# Side-chain edits in a minibinder against a Paraburkholderia mechanosensitive channel protein

Target, a mechanosensitive ion channel family protein from Paraburkholderia (possibly a single domain): MINYSSGGTQRIEVEVELAERKDVDAAIGELKKLIADDPRVLSGATLAPVVTVAGYPDDGGATLRIAAWVRTPDVPLAGGDLQAHAQAALEQAGCPVAA

Starting binder, 94 residues: SHIRAVIKNPALMREYARGYYKYFKKWIKTSGASKKQIKKFKRNQSKSANRNKKAVVRAIKKHSSKKDAKKKIKVVRKILKKFSKKMLALALAA

Structure prediction before any mutation:
């Protein structure tokens, strides 16, 4: 008998700063693809991950936020990996990340 | 995957490192983690980073000429050395 309920789940948030506002739509698409491919991100009907625009700072860029659910033991390593992969994926896609 | 992207452009390892540093720095400030927990996280992060470095180096060697592989591995190692130094400094300051 495997106990599937132990460990719990936690919501994590990862923010990425885009250098240019014009890239927001493309960046959201790339982040959704990244999330869909991450095996630690839960995707049940009530725990769906989201990508939103968190803000438009004065420097002309945009702040994107990923909110996702992972199993508690996977925090903070899953959060760190997701942050790192998001930044690399956006640079790869031609959506430069602010310094 | 990210390994294929890094094979084509090793400088992308810089964005990976910057992202992980950003998250770790935030986690230290906001999580209420003890000194012992930060040390454990840094140790686990170091193990993960070493495995990723080995995988990237192996993939570069497999998919590049000897001359190109040398150049790409040098870039990757330089980036990860700087990152490791920054992560250690951050953990010690906490």
């Amino acid at each position: 008998m495997i106990n599937y309920s132990s460990g719990g789940t936690q919501r994590i948030e990862v923010e990425v700063e885009l250098a240019e506002r014009k890239d927001v739509d493309a960046a959201i698409g790339e982040l959704k693809k990244l999330i869909a491919d991450d095996p630690r991100v839960l995707s049940g009907a009530t725990l769906a991950p989201v990508v939103t625009v968190a803000g438009y700072p004065d420097d002309g860029g945009a702040t994107l936020r990923i909110a996702a659910w992972v199993r508690t033991p996977d925090v903070p390593l899953a959060g760190g990996d997701l942050q790192a992969h998001a930044q690399a994926a956006l640079e790869q896609a031609g959506c430069p990340v602010a310094a | 995957s990210h390994i294929r992207a890094v094979i084509k452009n090793p400088a992308l390892m810089r964005e990976y490192a910057r992202g992980y540093y950003k998250y770790f720095k935030k986690w230290i400030k906001t999580s209420g983690a003890s000194k012992k927990q930060i040390k454990k996280f840094k140790r686990n992060q170091s193990k993960s980073a070493n495995r990723n470095k080995k995988a990237v180096v192996r993939a570069i060697k497999k998919h590049s000429s000897k001359k190109d592989a040398k150049k790409k591995i040098k870039v990757v190692r330089k980036i990860l050395k700087k990152f490791s130094k920054k992560m250690l400094a951050l953990a010690l300051a906490a």

The site centres on a target helix running through G79, G80, D81, Q83, A84, H85, Q87, A88, E91 and Q92. Beside it lie strand residues E13 to E15 and the loop residues P76, L77 and V97 to A99. The starting binder meets this surface mainly through helix 2, with further contacts from helices 1 and 3.

All structures and binding outcomes here are computed predictions, not measurements. Each variant is built on the incumbent, the best design so far, and compared with it.

## 1. Y20I

Binder Y20, in helix 2, rests against target G80 and D81. With isoleucine there, predicted binding is about the same, and the starting design remains the incumbent. I20 contacts target A84 instead, binder N44 reaches target L77, and binder K26 loses its hydrogen bond to the backbone of target E13. An aliphatic side chain apparently can stand in for the ring.

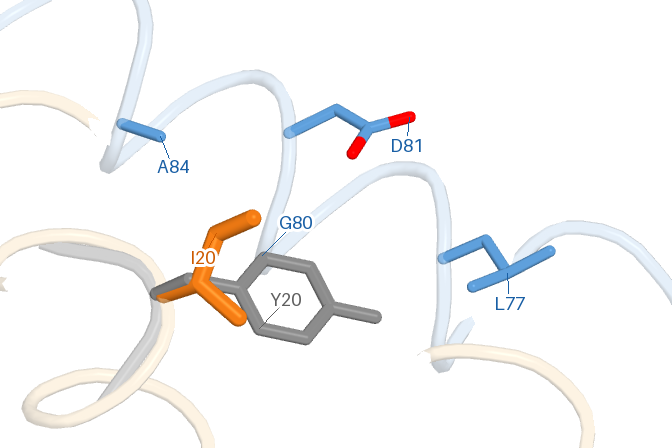
Y20I near target L77, G80, D81 and A84, with the old side chain gray, the new one orange and target residues blue. Dashes in these pictures mark polar contacts in a single prediction; the text counts only contacts that most of the models share.

## 2. E15G + Y16F

In binder helix 2, E15 touches target A88 and the like-charged E91, while Y16 lies against target A84 and H85. The pair of edits is expected to hurt and is dropped. The variant cannot be placed reliably on the target. Glycine may loosen the helix, and phenylalanine lacks the tyrosine hydroxyl, but their effects cannot be separated.

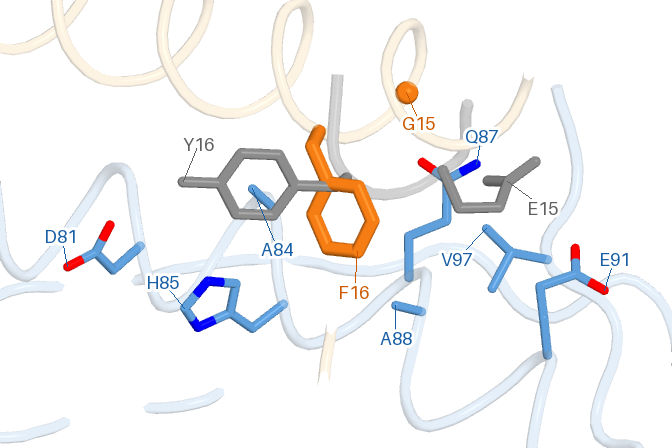
E15G + Y16F beside target A84, H85, Q87, A88 and E91.

## 3. A5Q + G19R

Binder A5, in helix 1, contacts target Q92, and G19, in helix 2, grazes target Q83, A84 and Q87. This variant is expected to be a far weaker binder and is discarded. No dependable binding geometry emerges. Both edits enlarge small residues facing the target helix, so crowding at either is plausible.

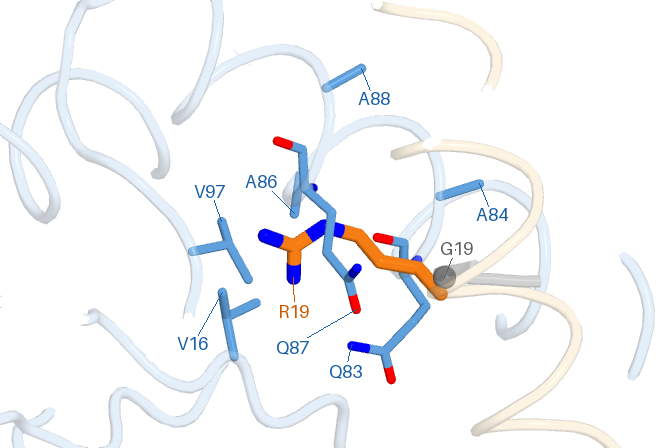
G19R laid onto the earlier design's pose, near target Q83, A84 and Q87.

## 4. L12Y + Y23F

Binder L12 touches target Q92, while Y23, further along helix 2, nestles among target V14, P76, G79, G80 and Q83. Together the edits are expected to hurt, so the incumbent stays. Their contacts are uncertain because the docking is unreliable. Extra bulk at 12 or the missing hydroxyl at 23 could be responsible.

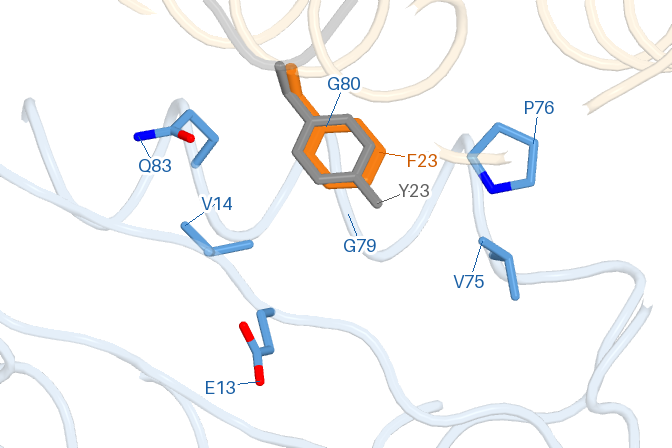
Y23F among target V14, P76, G79, G80 and Q83.

## 5. Y20S

Serine replaces the binder tyrosine that covers target G80 and D81. The edit is expected to hurt badly and is not kept. The model finds no convincing placement for the binder. Since isoleucine is tolerated, serine is probably too small and polar to cover this shallow patch.

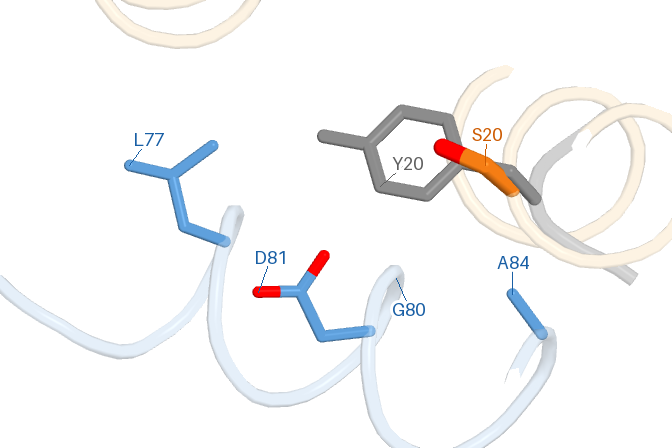
Y20S facing target L77, G80, D81 and A84.

## 6. E15D + W27L

Binder E15 sits by target A88 and E91, and W27, in the same helix, leans on target P76. A much weaker binder is expected, and both edits are dropped. The bound arrangement is uncertain. Aspartate keeps the negative charge while suiting a helix less well, and leucine offers the proline less surface than tryptophan does. Either might matter.

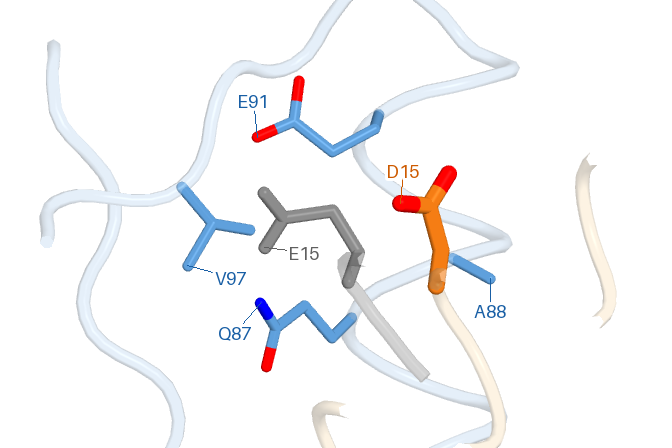
E15D near target Q87, A88, E91 and V97.

## 7. H2L

Binder H2, in helix 1, lies against target H85. Leucine is expected to make little difference, and the incumbent is unchanged. L2 touches the same histidine, suggesting that this contact does not depend on a ring or polar group from the binder.

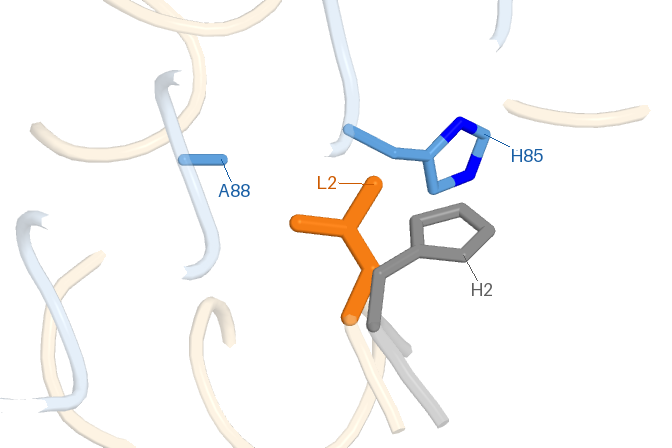
H2L beside target H85 and A88.

## 8. H2L + Y20L

Leucines replace binder H2, next to target H85, and Y20, over target G80 and D81. This variant is expected to be a stronger binder and becomes the incumbent.

L2 keeps the H85 contact, and L20 covers target G80 and A84. Binder S48 gains a hydrogen bond to target D81, binder K22 gains one to the backbone of target A98, and binder N44 meets target L77. Binder Y16, Y23 and K26 release target H85, P76 and E13, respectively. Because H2L alone is neutral, the gain probably comes from Y20L, alone or in concert with it. Leucine suits the nonpolar glycine and alanine surface and favors a helix more than isoleucine does.

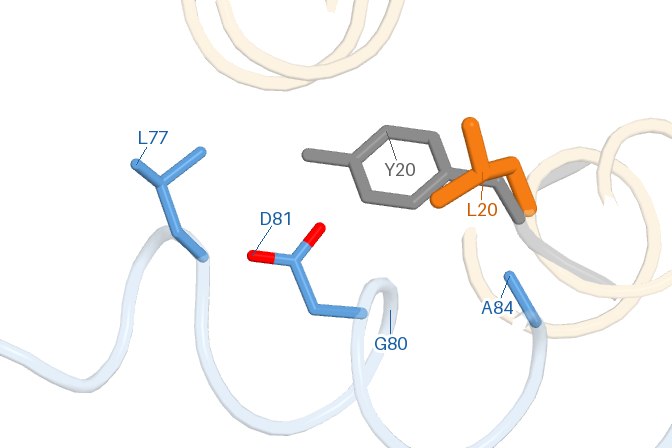
Y20L over target L77, G80, D81 and A84.

## 9. E15Q

Binder E15 now hydrogen-bonds to target Q87 and touches the similarly charged target E91. Changing it to glutamine is expected to help, and the edit is carried forward. Q15 keeps both interactions and also reaches target V97, although binder K22 and N44 lose their links to target A98 and L77. The amide likely removes repulsion from E91 while preserving length and hydrogen bonding.

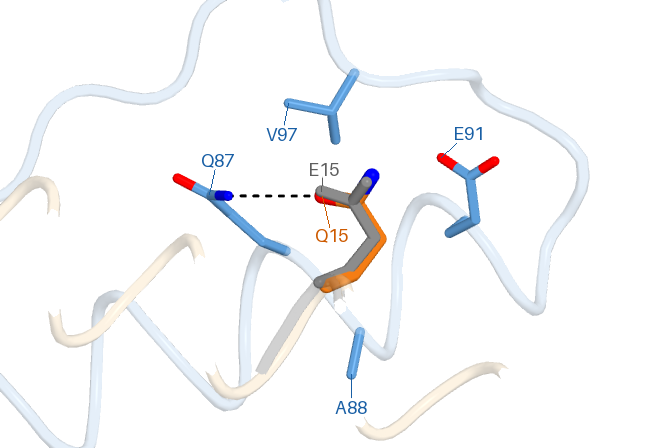
E15Q among target Q87, A88, E91 and V97.

## 10. Y16E

In the incumbent, binder Y16 rests on target A84. Glutamate is expected to hurt severely and is rejected. The variant has no trustworthy docked position. A charged carboxylate is probably a poor substitute for a ring over an alanine methyl group.

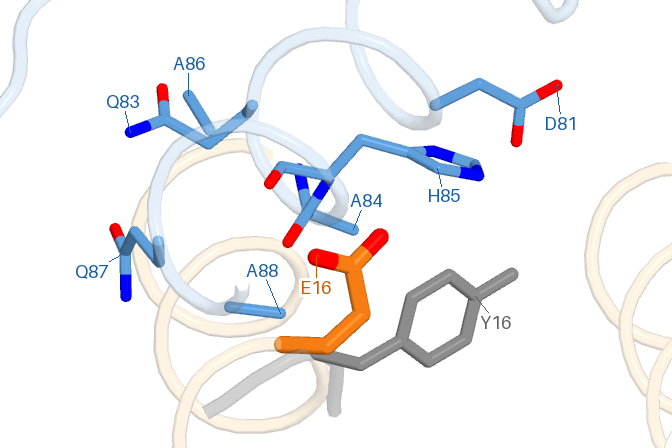
Y16E laid onto the earlier design's pose, near target D81, A84, H85 and A88.

## 11. R18N + F41D

Binder R18, in helix 2, hydrogen-bonds to the backbone of target A98, and F41, in helix 3, brushes target P76. The result is expected to be a weaker binder, leaving the incumbent in place. N18 bonds to target Q87 instead, D41 remains marginal to P76, and binder Q45 meets target L77. Asparagine may be too short to reach the terminal loop, though the new charge at 41 could also contribute.

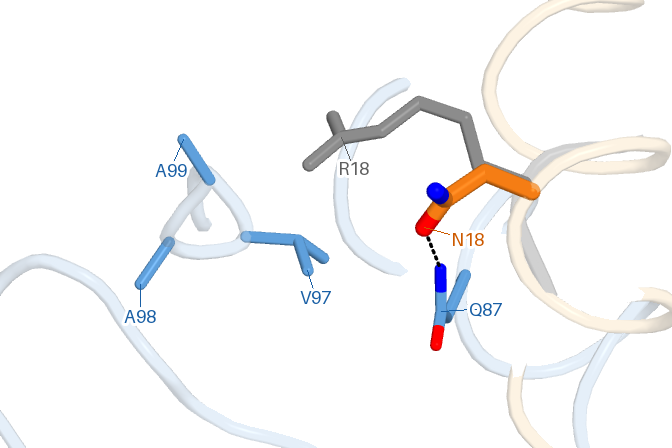
R18N near target Q87, V97, A98 and A99.

## 12. L12T

Binder L12 now lies along target E91 and Q92. Threonine is expected to give a far weaker binder and is not adopted. Its contacts cannot be assigned with confidence. The short, beta-branched side chain probably covers less of these long target residues and fits helix 2 less well.

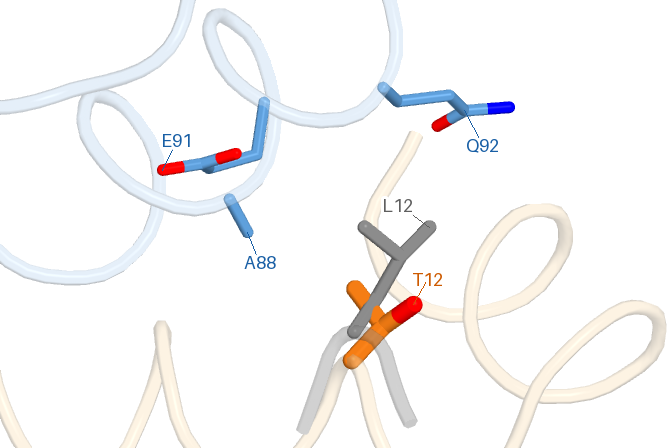
L12T beside target A88, E91 and Q92.

## 13. N44R

Binder N44, in helix 3, makes only glancing contact with target P76 and L77. Arginine is expected to leave binding essentially unchanged and is not retained. R44 settles against L77, and binder Y23, W27 and F41 all close on P76. More contact with this loop brings no predicted benefit here.

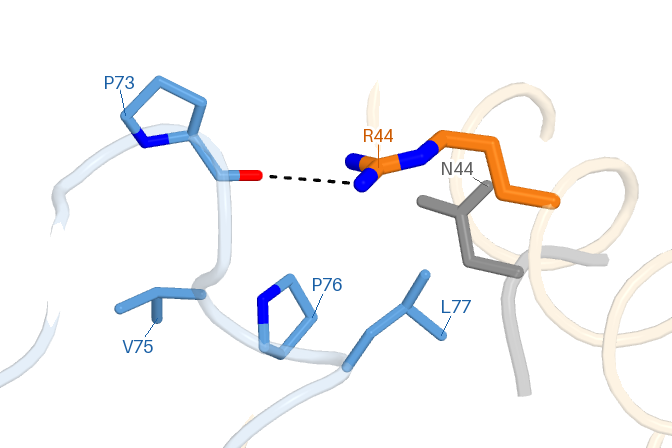
N44R next to target P73, V75, P76 and L77.

## 14. A11K + K22L

Both positions lie in binder helix 2, where A11 has no persistent target contact and K22 skims target E17, Q83 and Q87. The combination is expected to help and becomes the incumbent. K11 also lacks a lasting contact, and L22 only grazes Q83 and Q87. Elsewhere, binder R18 adds a hydrogen bond to the backbone of target A99, and binder K26 forms a salt bridge with target E15. The edited residues' own contacts do not explain the gain, which may be indirect and cannot be assigned to either.

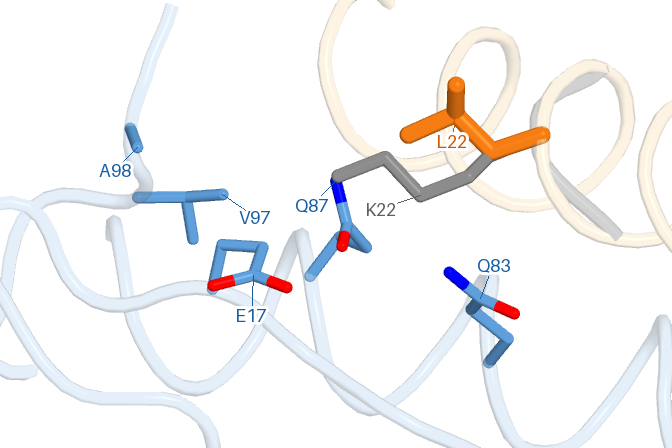
K22L near target E17, Q83, Q87 and A98.

## 15. Y16E + A55R

Binder Y16 covers target A84, while A55, in helix 3, has no regular partner on the target. These edits are expected to hurt greatly and are discarded. E16 touches target A84 and A88, and R55 just reaches target H85. Binder L2 and Q15 gain contact with target A88, and binder N44 with target P76. However, binder Q15 loses its hydrogen bond to target Q87, and binder L12 leaves target E91. Given variant 10, glutamate on a nonpolar patch is the likely cause.

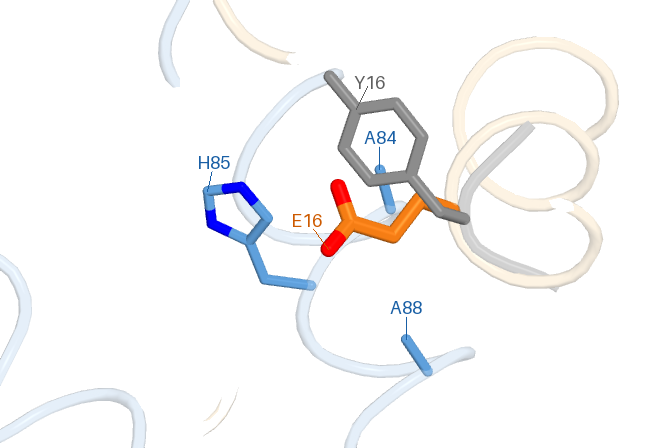
Y16E against target A84, H85 and A88.

## 16. L2H + R18Q

Binder L2 contacts target H85, and R18 lies against target A99 while hydrogen-bonding to the backbone of A98 and A99. A far weaker binder is expected, so the incumbent stands. H2 still meets H85, but Q18 only skirts target Q87 and A99. Binder Q15 loses its Q87 hydrogen bond and binder Y23 leaves target V14, while binder Q15 and Y16 pick up target A88 and H85. Histidine and leucine were interchangeable in variant 7, so losing the arginine's backbone bonds is the likelier cause, although it is not tested alone.

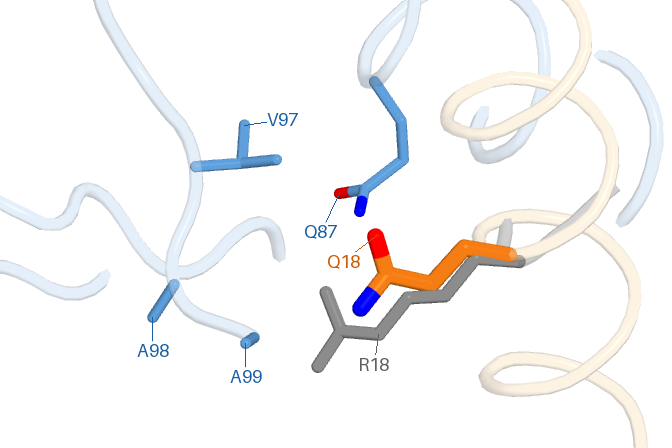
R18Q near target Q87, V97, A98 and A99.

## The resulting design

The best design overall is variant 14, carrying H2L + A11K + E15Q + Y20L + K22L: SLIRAVIKNPKLMRQYARGLYLYFKKWIKTSGASKKQIKKFKRNQSKSANRNKKAVVRAIKKHSSKKDAKKKIKVVRKILKKFSKKMLALALAA

It is expected to be a far stronger binder than the starting design, and its interface is predicted with confidence.

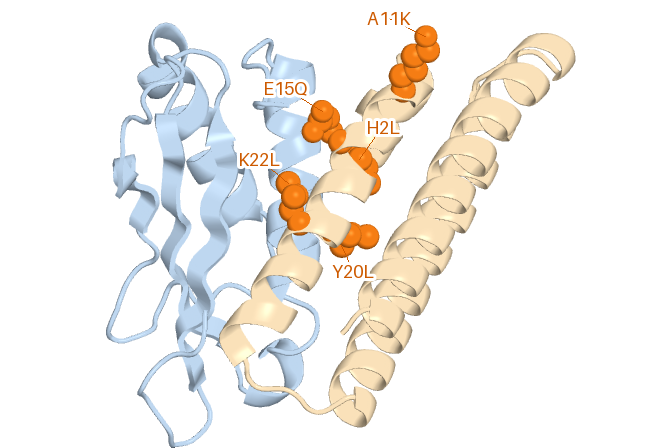
The whole final complex, with the target pale blue, the binder pale orange and side chains that differ from the start as orange spheres.

## What the target wants

The predictions favor a binder whose helix 2 lays uncharged side chains along the target helix. Binder L12 covers target E91 and Q92, Y16 covers A84, L20 covers G80 and A84, and Y23 sits among V14, G79, G80 and Q83. Position 20 needs nonpolar bulk, with leucine the best of those tried. Position 15 favors glutamine, which bonds to target Q87 without repelling E91.

Polar contacts frame this core: binder R18 reaches the backbone of target A98 and A99, K26 pairs with target E15, and S48 bonds to target D81, though none is tested in isolation. Binder positions 2 and 44, by target H85 and L77, tolerate the substitutions tried.

The predictions argue against glutamate at binder position 16, an acid at 15, and short polar residues at 12 or 20. On the less certain evidence of paired edits, they also favor keeping positions 5 and 19 small and retaining the long arginine at 18.